Interviewer: An aspartate stands out beside a hydrophobic patch on our target, a type II toxin-antitoxin RelE/ParE family toxin from Jiella.

The target sequence is: MSRLHFTPAADRDLAAIYIYSYARFGQAQADRYVTEIVRRCEAVASGRLPSRDASRYRKGLRSHRTGSHIVFHLDSGRGELLVVRILHSRMRLDDHL

The starting antibody Fv, numbered sequentially along each chain, is: VH: QVQLQESGAEVMKPGASVKISCKATGYNDTDDDIEWMKQRPGGGLEYIGEIELDDGETYYNEKFKGKATFTADTSSNTAYMQLSSLTSEDSAVYYCARLDDDTFYWGQGTTLTVSS VL: DIELTQSPATLSVTPGDSVSLSCRASQSRGIFFHWYQQKSHEPPRLLIKYLFILQSGIPSRFSGSGSGTDFTLSINSVETEDFGMYFCGQGLGDPSTFGGGTKLEIK

Co-folded model of the target and the binder:
């Protein structure tokens, strides 16, 4: 779907989440978790799921939660979602945004 | 946008060595891994190995240990692959590709012909 | 290490046909599988990222599906520009791995 894009930083975040989840919880759980992250990104991009205002961190920034992670994104054009970061909810978000 | 420029085609004799370059231009804000792939005519892609441009750290597929040697010049953002003891089995197109995490940006390919 | 097995090796079709290309992995890497197209004398081009995310500039007749170890690239109503080689691949973990390819050719 051309409506969903990832920055290099977001790609790195997603890979790190998979590697960590694999080591901690095993393959089946890690597979399901990262798939759900991406599927929910797709749902937000298509308007099927709502997002929250995150402009306190950066102008125009929005977010949504999947599991223990918060996905931060921008509108990169009409109907297009640019995922900027995928950060653990217990991180100091100001330091990463 | 990152672009990869490889050195030109080579015709070599068996037993020789060749050094193929891959220059990265169009900087992004991430560290780059340069991966090397081999493709024989009509065949699939074989992973040879990779080198990190910023620190020169290398990884080799076991099949290519002793055949391929990677180096990098970080000041020019150029990776090199040397192939040694060439045989006709080394005749192929060699691609460098930039692995930006899990996404590949490909060079144009370098055709190597090894003939007696 | 991971092995990717593509089938069929060759798929001969008439423009307008709809086709599916298969890739099977020896073990999962989650969503970290991608589809590439390679036309004659060109480097591969990324078509689909993360199993199902269609890349910019790729026609909507292409789609990806699958999970675990079984993945499918579908092309609805093949056009003449679609003929070429198709590879599944992954770059997470060691070594990076590609399938042997499926050649899509005109019947």
């Amino acid at each position: 779907m051309s409506r969903l894009h990832f920055t290099p930083a977001a790609d790195r975040d997603l890979a790190a989440i998979y590697i960590y989840s694999y080591a901690r919880f095993g393959q089946a759980q890690a597979d399901r978790y990262v798939t759900e992250i991406v599927r929910r990104c797709e749902a937000v991009a298509s308007g099927r799921l709502p997002s929250r205002d995150a402009s306190r961190y950066r102008k125009g920034l929005r977010s949504h939660r999947t599991g223990s992670h918060i996905v931060f994104h921008l509108d990169s054009g009409r109907g297009e979602l640019l995922v900027v970061r995928i950060l653990h909810s217990r991180m100091r978000l100001d330091d990463h945004l | 946008q990152v672009q990869l420029q490889e050195s030109g085609a080579e015709v070599m004799k068996p037993g020789a060595s060749v050094k193929i370059s891959c220059k990265a231009t169009g900087y992004n804000d991430t560290d780059d891994d340069i991966e090397w792939m081999k493709q024989r005519p009509g065949g699939g892609l074989e992973y040879i190995g990779e080198i990190e441009l910023d620190d020169g750290e290398t990884y080799y597929n076991e099949k290519f240990k002793g055949k391929a040697t990677f180096t990098a010049d970080t000041s020019s953002n150029t990776a090199y692959m040397q192939l040694s003891s060439l045989t006709s089995e080394d005749s192929a197109v060699y691609y460098c590709a930039r692995l930006d995490d899990d996404t590949f940006y490909w060079g144009q390919g370098t055709t190597l012909t090894v003939s007696s | 290490d991971i092995e990717l097995t593509q089938s069929p090796a060759t798929l001969s079709v008439t423009p307008g046909d709809s086709v599916s290309l298969s890739c099977r992995a020896s073990q999962s890497r989650g969503i970290f599988f991608h589809w590439y197209q390679q036309k004659s004398h060109e480097p591969p081009r990324l078509l689909i990222k993360y199993l199902f995310i269609l890349q910019s500039g790729i026609p909507s007749r292409f789609s990806g599906s699958g999970s675990g170890t079984d993945f499918t690239l579908s092309i609805n109503s093949v056009e003449t520009e679609d003929f070429g080689m198709y590879f599944c691949g992954q770059g997470l973990g060691d070594p990076s791995t590609f399938g042997g390819g499926t050649k899509l050719e005109i019947k």

Designer: That aspartate is target D11, on a helix. All structures and binding outcomes here are model predictions, not assay measurements. Each mutant is compared with the parent sequence, the best design so far.

Interviewer: What do light-chain R29Y in CDR-L1 and F52L in CDR-L2 do?

Designer: Computed binding goes down sharply. R29 only grazes the target, whereas the F52 ring rests against helical target residues V38, R39 and E42. The mutant has no reliable placement, so neither swap can be singled out.

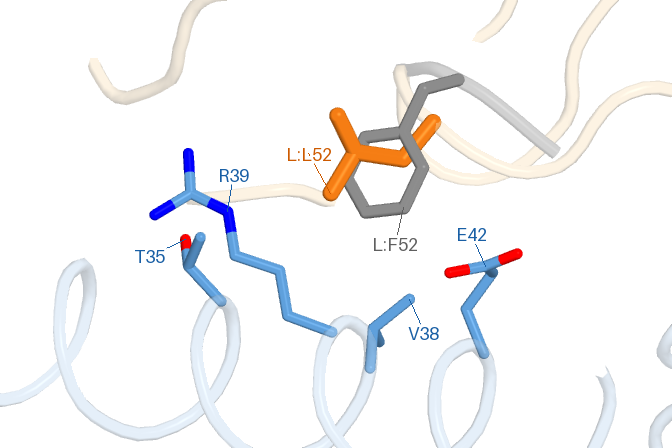
Light-chain F52L near target V38, R39 and E42, with the old side chain gray, the new one orange and target residues blue. Here and below, any dashes link polar atoms that lie close in one sampled model; the text counts only contacts that most of the models share.

Interviewer: And light-chain S28N with F52Y?

Designer: That scores far below the parent sequence. S28, in CDR-L1, normally hydrogen-bonds to target D31. Both swaps add polar bulk, but the mutant docks too uncertainly to show what suffers.

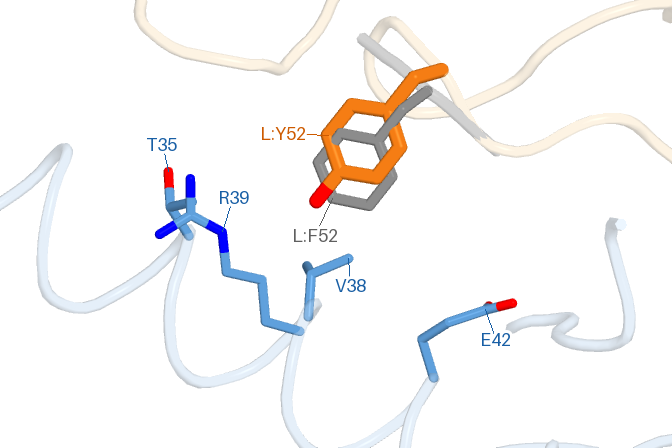
Light-chain F52Y beside target V38, R39 and E42.

Interviewer: What about heavy-chain D101S, in CDR-H3?

Designer: It is predicted to be beneficial. The aspartate lies against target D11, acid beside acid. Serine keeps that contact, presumably without the repulsion, and hydrogen-bonds to the target R12 backbone. It joins the parent sequence.

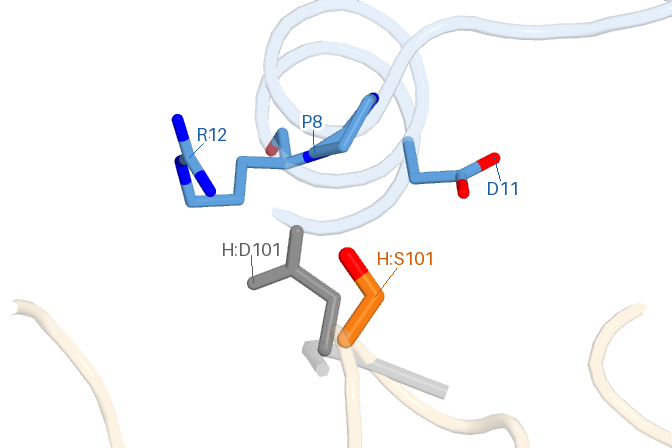
Heavy-chain D101S with target P8, D11 and R12.

Interviewer: How do light-chain I53W and L54Q fare in CDR-L2?

Designer: The pair is predicted to be strongly deleterious. I53 nestles against target L4 and V38, while L54 just brushes target M1. Tryptophan may be too large, though no dependable complex emerges to confirm it.

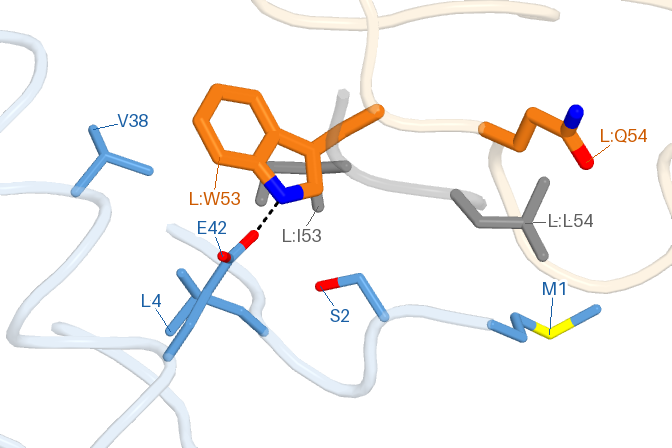
Light-chain I53W and L54Q near target M1, L4 and V38.

Interviewer: Take heavy-chain E52D, in CDR-H2, with light-chain G30Q and I53E.

Designer: Computed binding drops steeply. E52 has no lasting contact, but the G30 backbone hydrogen-bonds to target Y18 and D31. Crowding there, or charge at the greasy I53 site, could be responsible; the docking is unresolved.

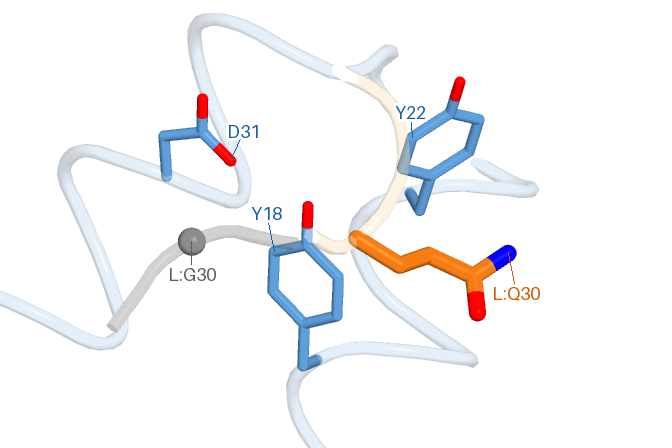
Light-chain G30Q, overlaid on the earlier pose, with target Y18, Y22 and D31.

Interviewer: What happens with heavy-chain D100N and D102G, both in CDR-H3?

Designer: Computed binding goes up. D100 only skims target P8, whereas asparagine settles against it and hydrogen-bonds to target D11. Position 102 makes no consistent contact either way. Shedding negative charge near D11 plausibly helps, though the credit cannot be divided. Both swaps are kept.

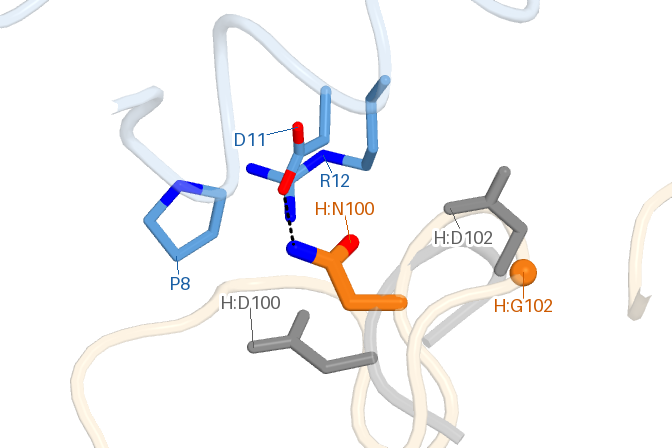
Heavy-chain D100N and D102G near target P8, D11 and R12.

Interviewer: And light-chain F52Y and L54W, plus L92V in CDR-L3?

Designer: This mutant scores well below the parent sequence. Valine retains leucine's contact with target Y18 and tryptophan reaches target M1, but tyrosine hardly engages the helix that F52 covers. The antibody repositions, and heavy-chain N100 and S101 let go of target D11.

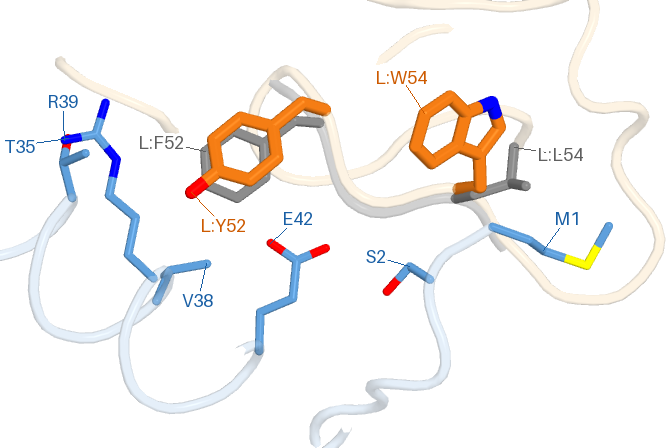
Light-chain F52Y and L54W with target M1, V38, R39 and E42.

Interviewer: What does light-chain L54F do alone?

Designer: It is predicted to be deleterious. Where leucine grazes target S2, the mutant forms a backbone hydrogen bond, and light-chain L92 gains contacts too. Losing the heavy-chain bonds to target D11 apparently outweighs those gains.

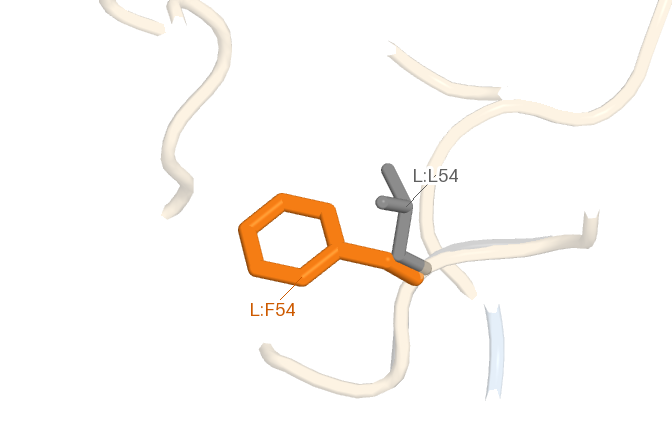
Light-chain L54F, with no target residue close enough to draw.

Interviewer: How about light-chain F52E?

Designer: Computed binding goes down. Glutamate might pair with target R39, but target E42 is also nearby, and it holds on to neither. The ring's contacts vanish, the antibody moves, and heavy-chain N100 leaves target P8 and D11. This spot seems to favor a nonpolar face.

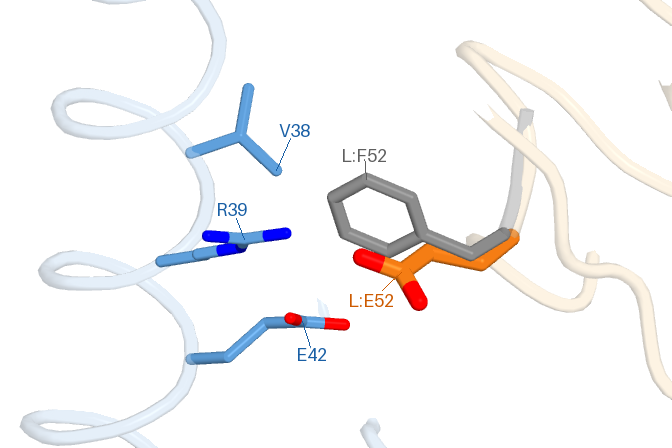
Light-chain F52E beside target V38, R39 and E42.

Interviewer: And heavy-chain N100K with light-chain I53L?

Designer: They score below the parent sequence. Lysine, despite its complementary charge, loses asparagine's hold on target P8 and D11. Leucine keeps isoleucine's contacts and adds target F6, but CDR-L1 loses its bonds to target D31. Either swap could be responsible.

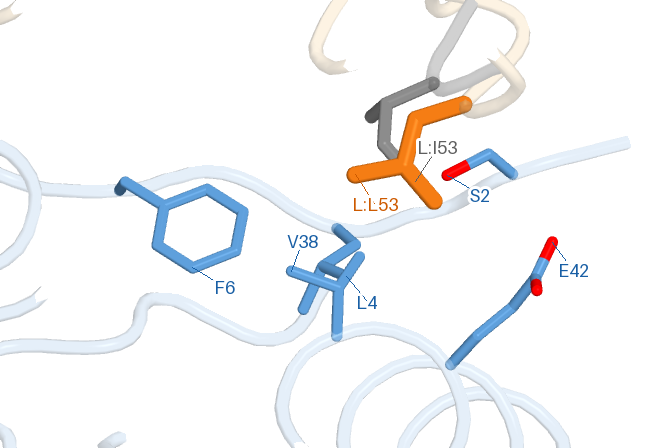
Light-chain I53L among target L4, F6, V38 and E42.

Interviewer: What comes of light-chain R29V with F52S?

Designer: Together they are predicted to be deleterious. Neither new residue engages the target, and serine is probably too small to replace the ring. The antibody resettles, gaining a salt bridge from heavy-chain E50 to target R12 but losing the CDR-H3 bonds to target D11.

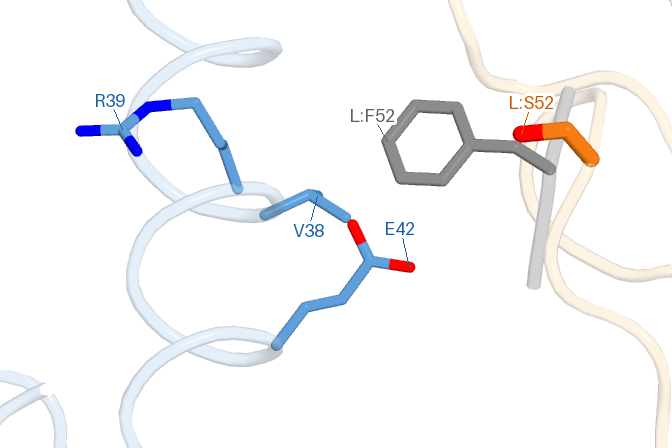
Light-chain F52S near target V38, R39 and E42.

Interviewer: Does light-chain Y50F, in CDR-L2, matter?

Designer: Yes, it scores below the parent sequence. The ring still meets target F6 and L14, but the hydrogen bond to target D11 disappears. Only a hydroxyl is removed, which points to that bond's value.

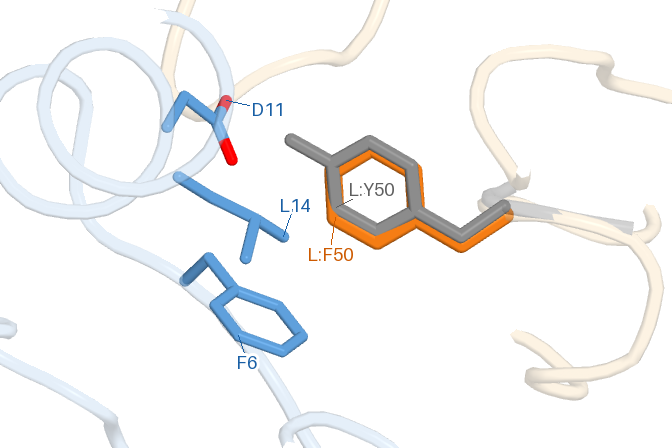
Light-chain Y50F with target F6, D11 and L14.

Interviewer: What about light-chain G30D, Y50W and F52Y together?

Designer: Computed binding falls a long way. Aspartate would bring like charge toward target D31, and tryptophan lacks the hydroxyl that reaches target D11. With no trustworthy pose, these remain inferences.

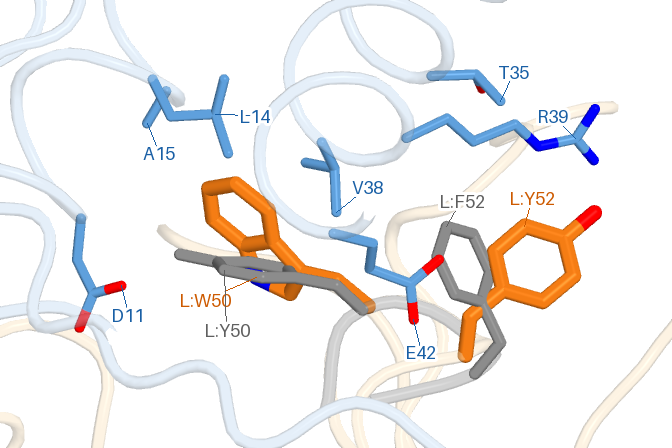
Light-chain F52Y and Y50W, overlaid on the earlier pose, near target D11, L14, V38 and R39.

Interviewer: And light-chain G30F by itself?

Designer: It is predicted to be severely deleterious. The ring contacts target D31 and T35, but glycine's backbone bonds to target Y18 and D31 are gone, as is heavy-chain N100's bond to target D11. The loop probably needs glycine's small size or flexibility to approach closely.

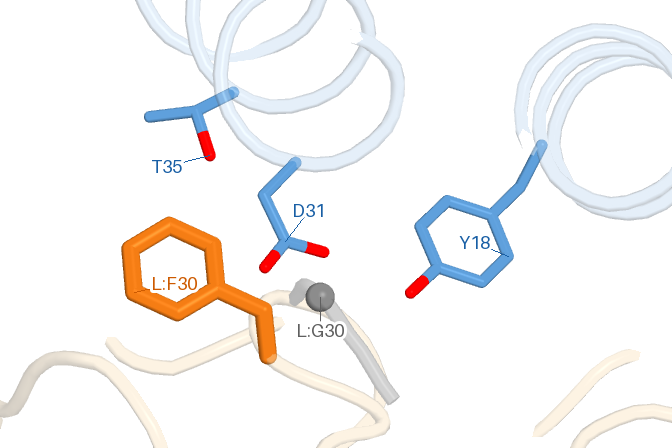
Light-chain G30F with target Y18, D31 and T35.

Interviewer: How do heavy-chain D31W and D33Y in CDR-H1 fare with T103G in CDR-H3?

Designer: The mutant scores above the parent sequence. The original residues contribute little contact. Now tryptophan lies against target R58, L61, L74 and V84, tyrosine covers target T7 and P8, and glycine skims target H5 and E80. The antibody reorients, giving up the CDR-H3 bonds to target D11, while heavy-chain E50 forms a salt bridge with target R12. The added aromatic surface is a likely reason, though no swap is isolated. All three carry forward.

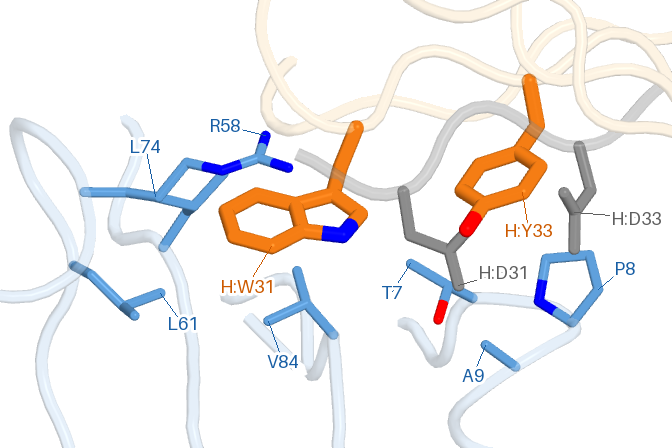
Heavy-chain D31W and D33Y, with the old binder overlaid on the new pose, near target T7, P8, R58, L61, L74 and V84.

Interviewer: What about heavy-chain Y33I with light-chain F32Y and L92Y?

Designer: Computed binding goes down heavily. Isoleucine loses target T7 and P8, and the salt bridge to target R12 breaks. Light-chain Y32, in CDR-L1, adds hydrogen bonds to the target backbone at L14 and A15, where phenylalanine simply nestles, while Y92 gives up target Y18. The new bonds apparently cannot compensate.

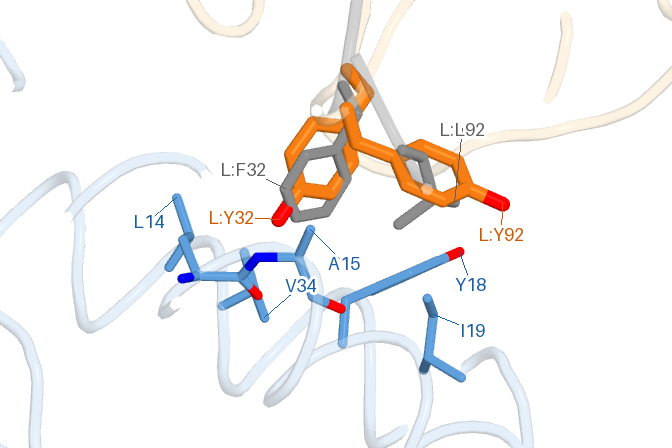
Light-chain F32Y and L92Y with target L14, A15, Y18 and I19.

Interviewer: And heavy-chain S101R?

Designer: It is predicted to be neutral. In this orientation serine touches target L74. Arginine does too, adding a hydrogen bond to the target D75 backbone, and the contacts do not explain why that brings no gain. Serine stays.

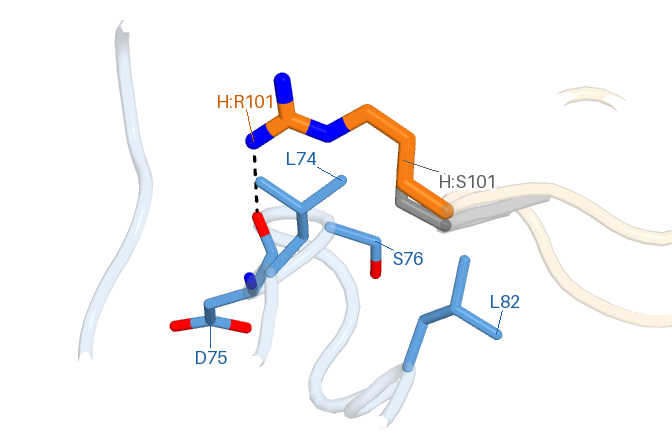
Heavy-chain S101R near target L74, D75 and S76.

Interviewer: Which design is best overall?

Designer: The one with heavy-chain D31W, D33Y, D100N, D101S, D102G and T103G and the original light chain. It scores far above the start, with a confidently modelled interface.

Its sequence is: VH: QVQLQESGAEVMKPGASVKISCKATGYNDTWDYIEWMKQRPGGGLEYIGEIELDDGETYYNEKFKGKATFTADTSSNTAYMQLSSLTSEDSAVYYCARLNSGGFYWGQGTTLTVSS VL: DIELTQSPATLSVTPGDSVSLSCRASQSRGIFFHWYQQKSHEPPRLLIKYLFILQSGIPSRFSGSGSGTDFTLSINSVETEDFGMYFCGQGLGDPSTFGGGTKLEIK

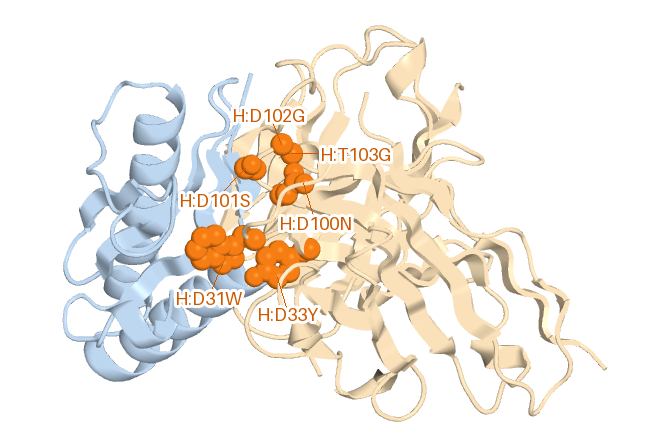
The final complex, with the target pale blue, the binder pale orange and side chains that differ from the start as orange spheres.

Interviewer: So what does this target want?

Designer: The predictions favor nonpolar coverage of its helices and neighboring strands: light-chain I31, F32 and L92 against target L14, A15, Y18, I19 and V34, with F52 and I53 around target V38. Target D11 suits polar partners, namely the light-chain Y50 hydroxyl and a salt bridge from framework K49.

On the heavy chain, they favor aromatics at 31 and 33, supported as a group with G103, which cover the target patch around L61, L74 and V84 and the surface at T7 and P8. Heavy-chain E50 supplies an acid for target R12.

They disfavor CDR-H3 acids near target D11, bulk at light-chain 30 or 54, and giving up the light-chain F52 ring or Y50 hydroxyl. An extra hydrogen bond alone is no guarantee of better predicted binding.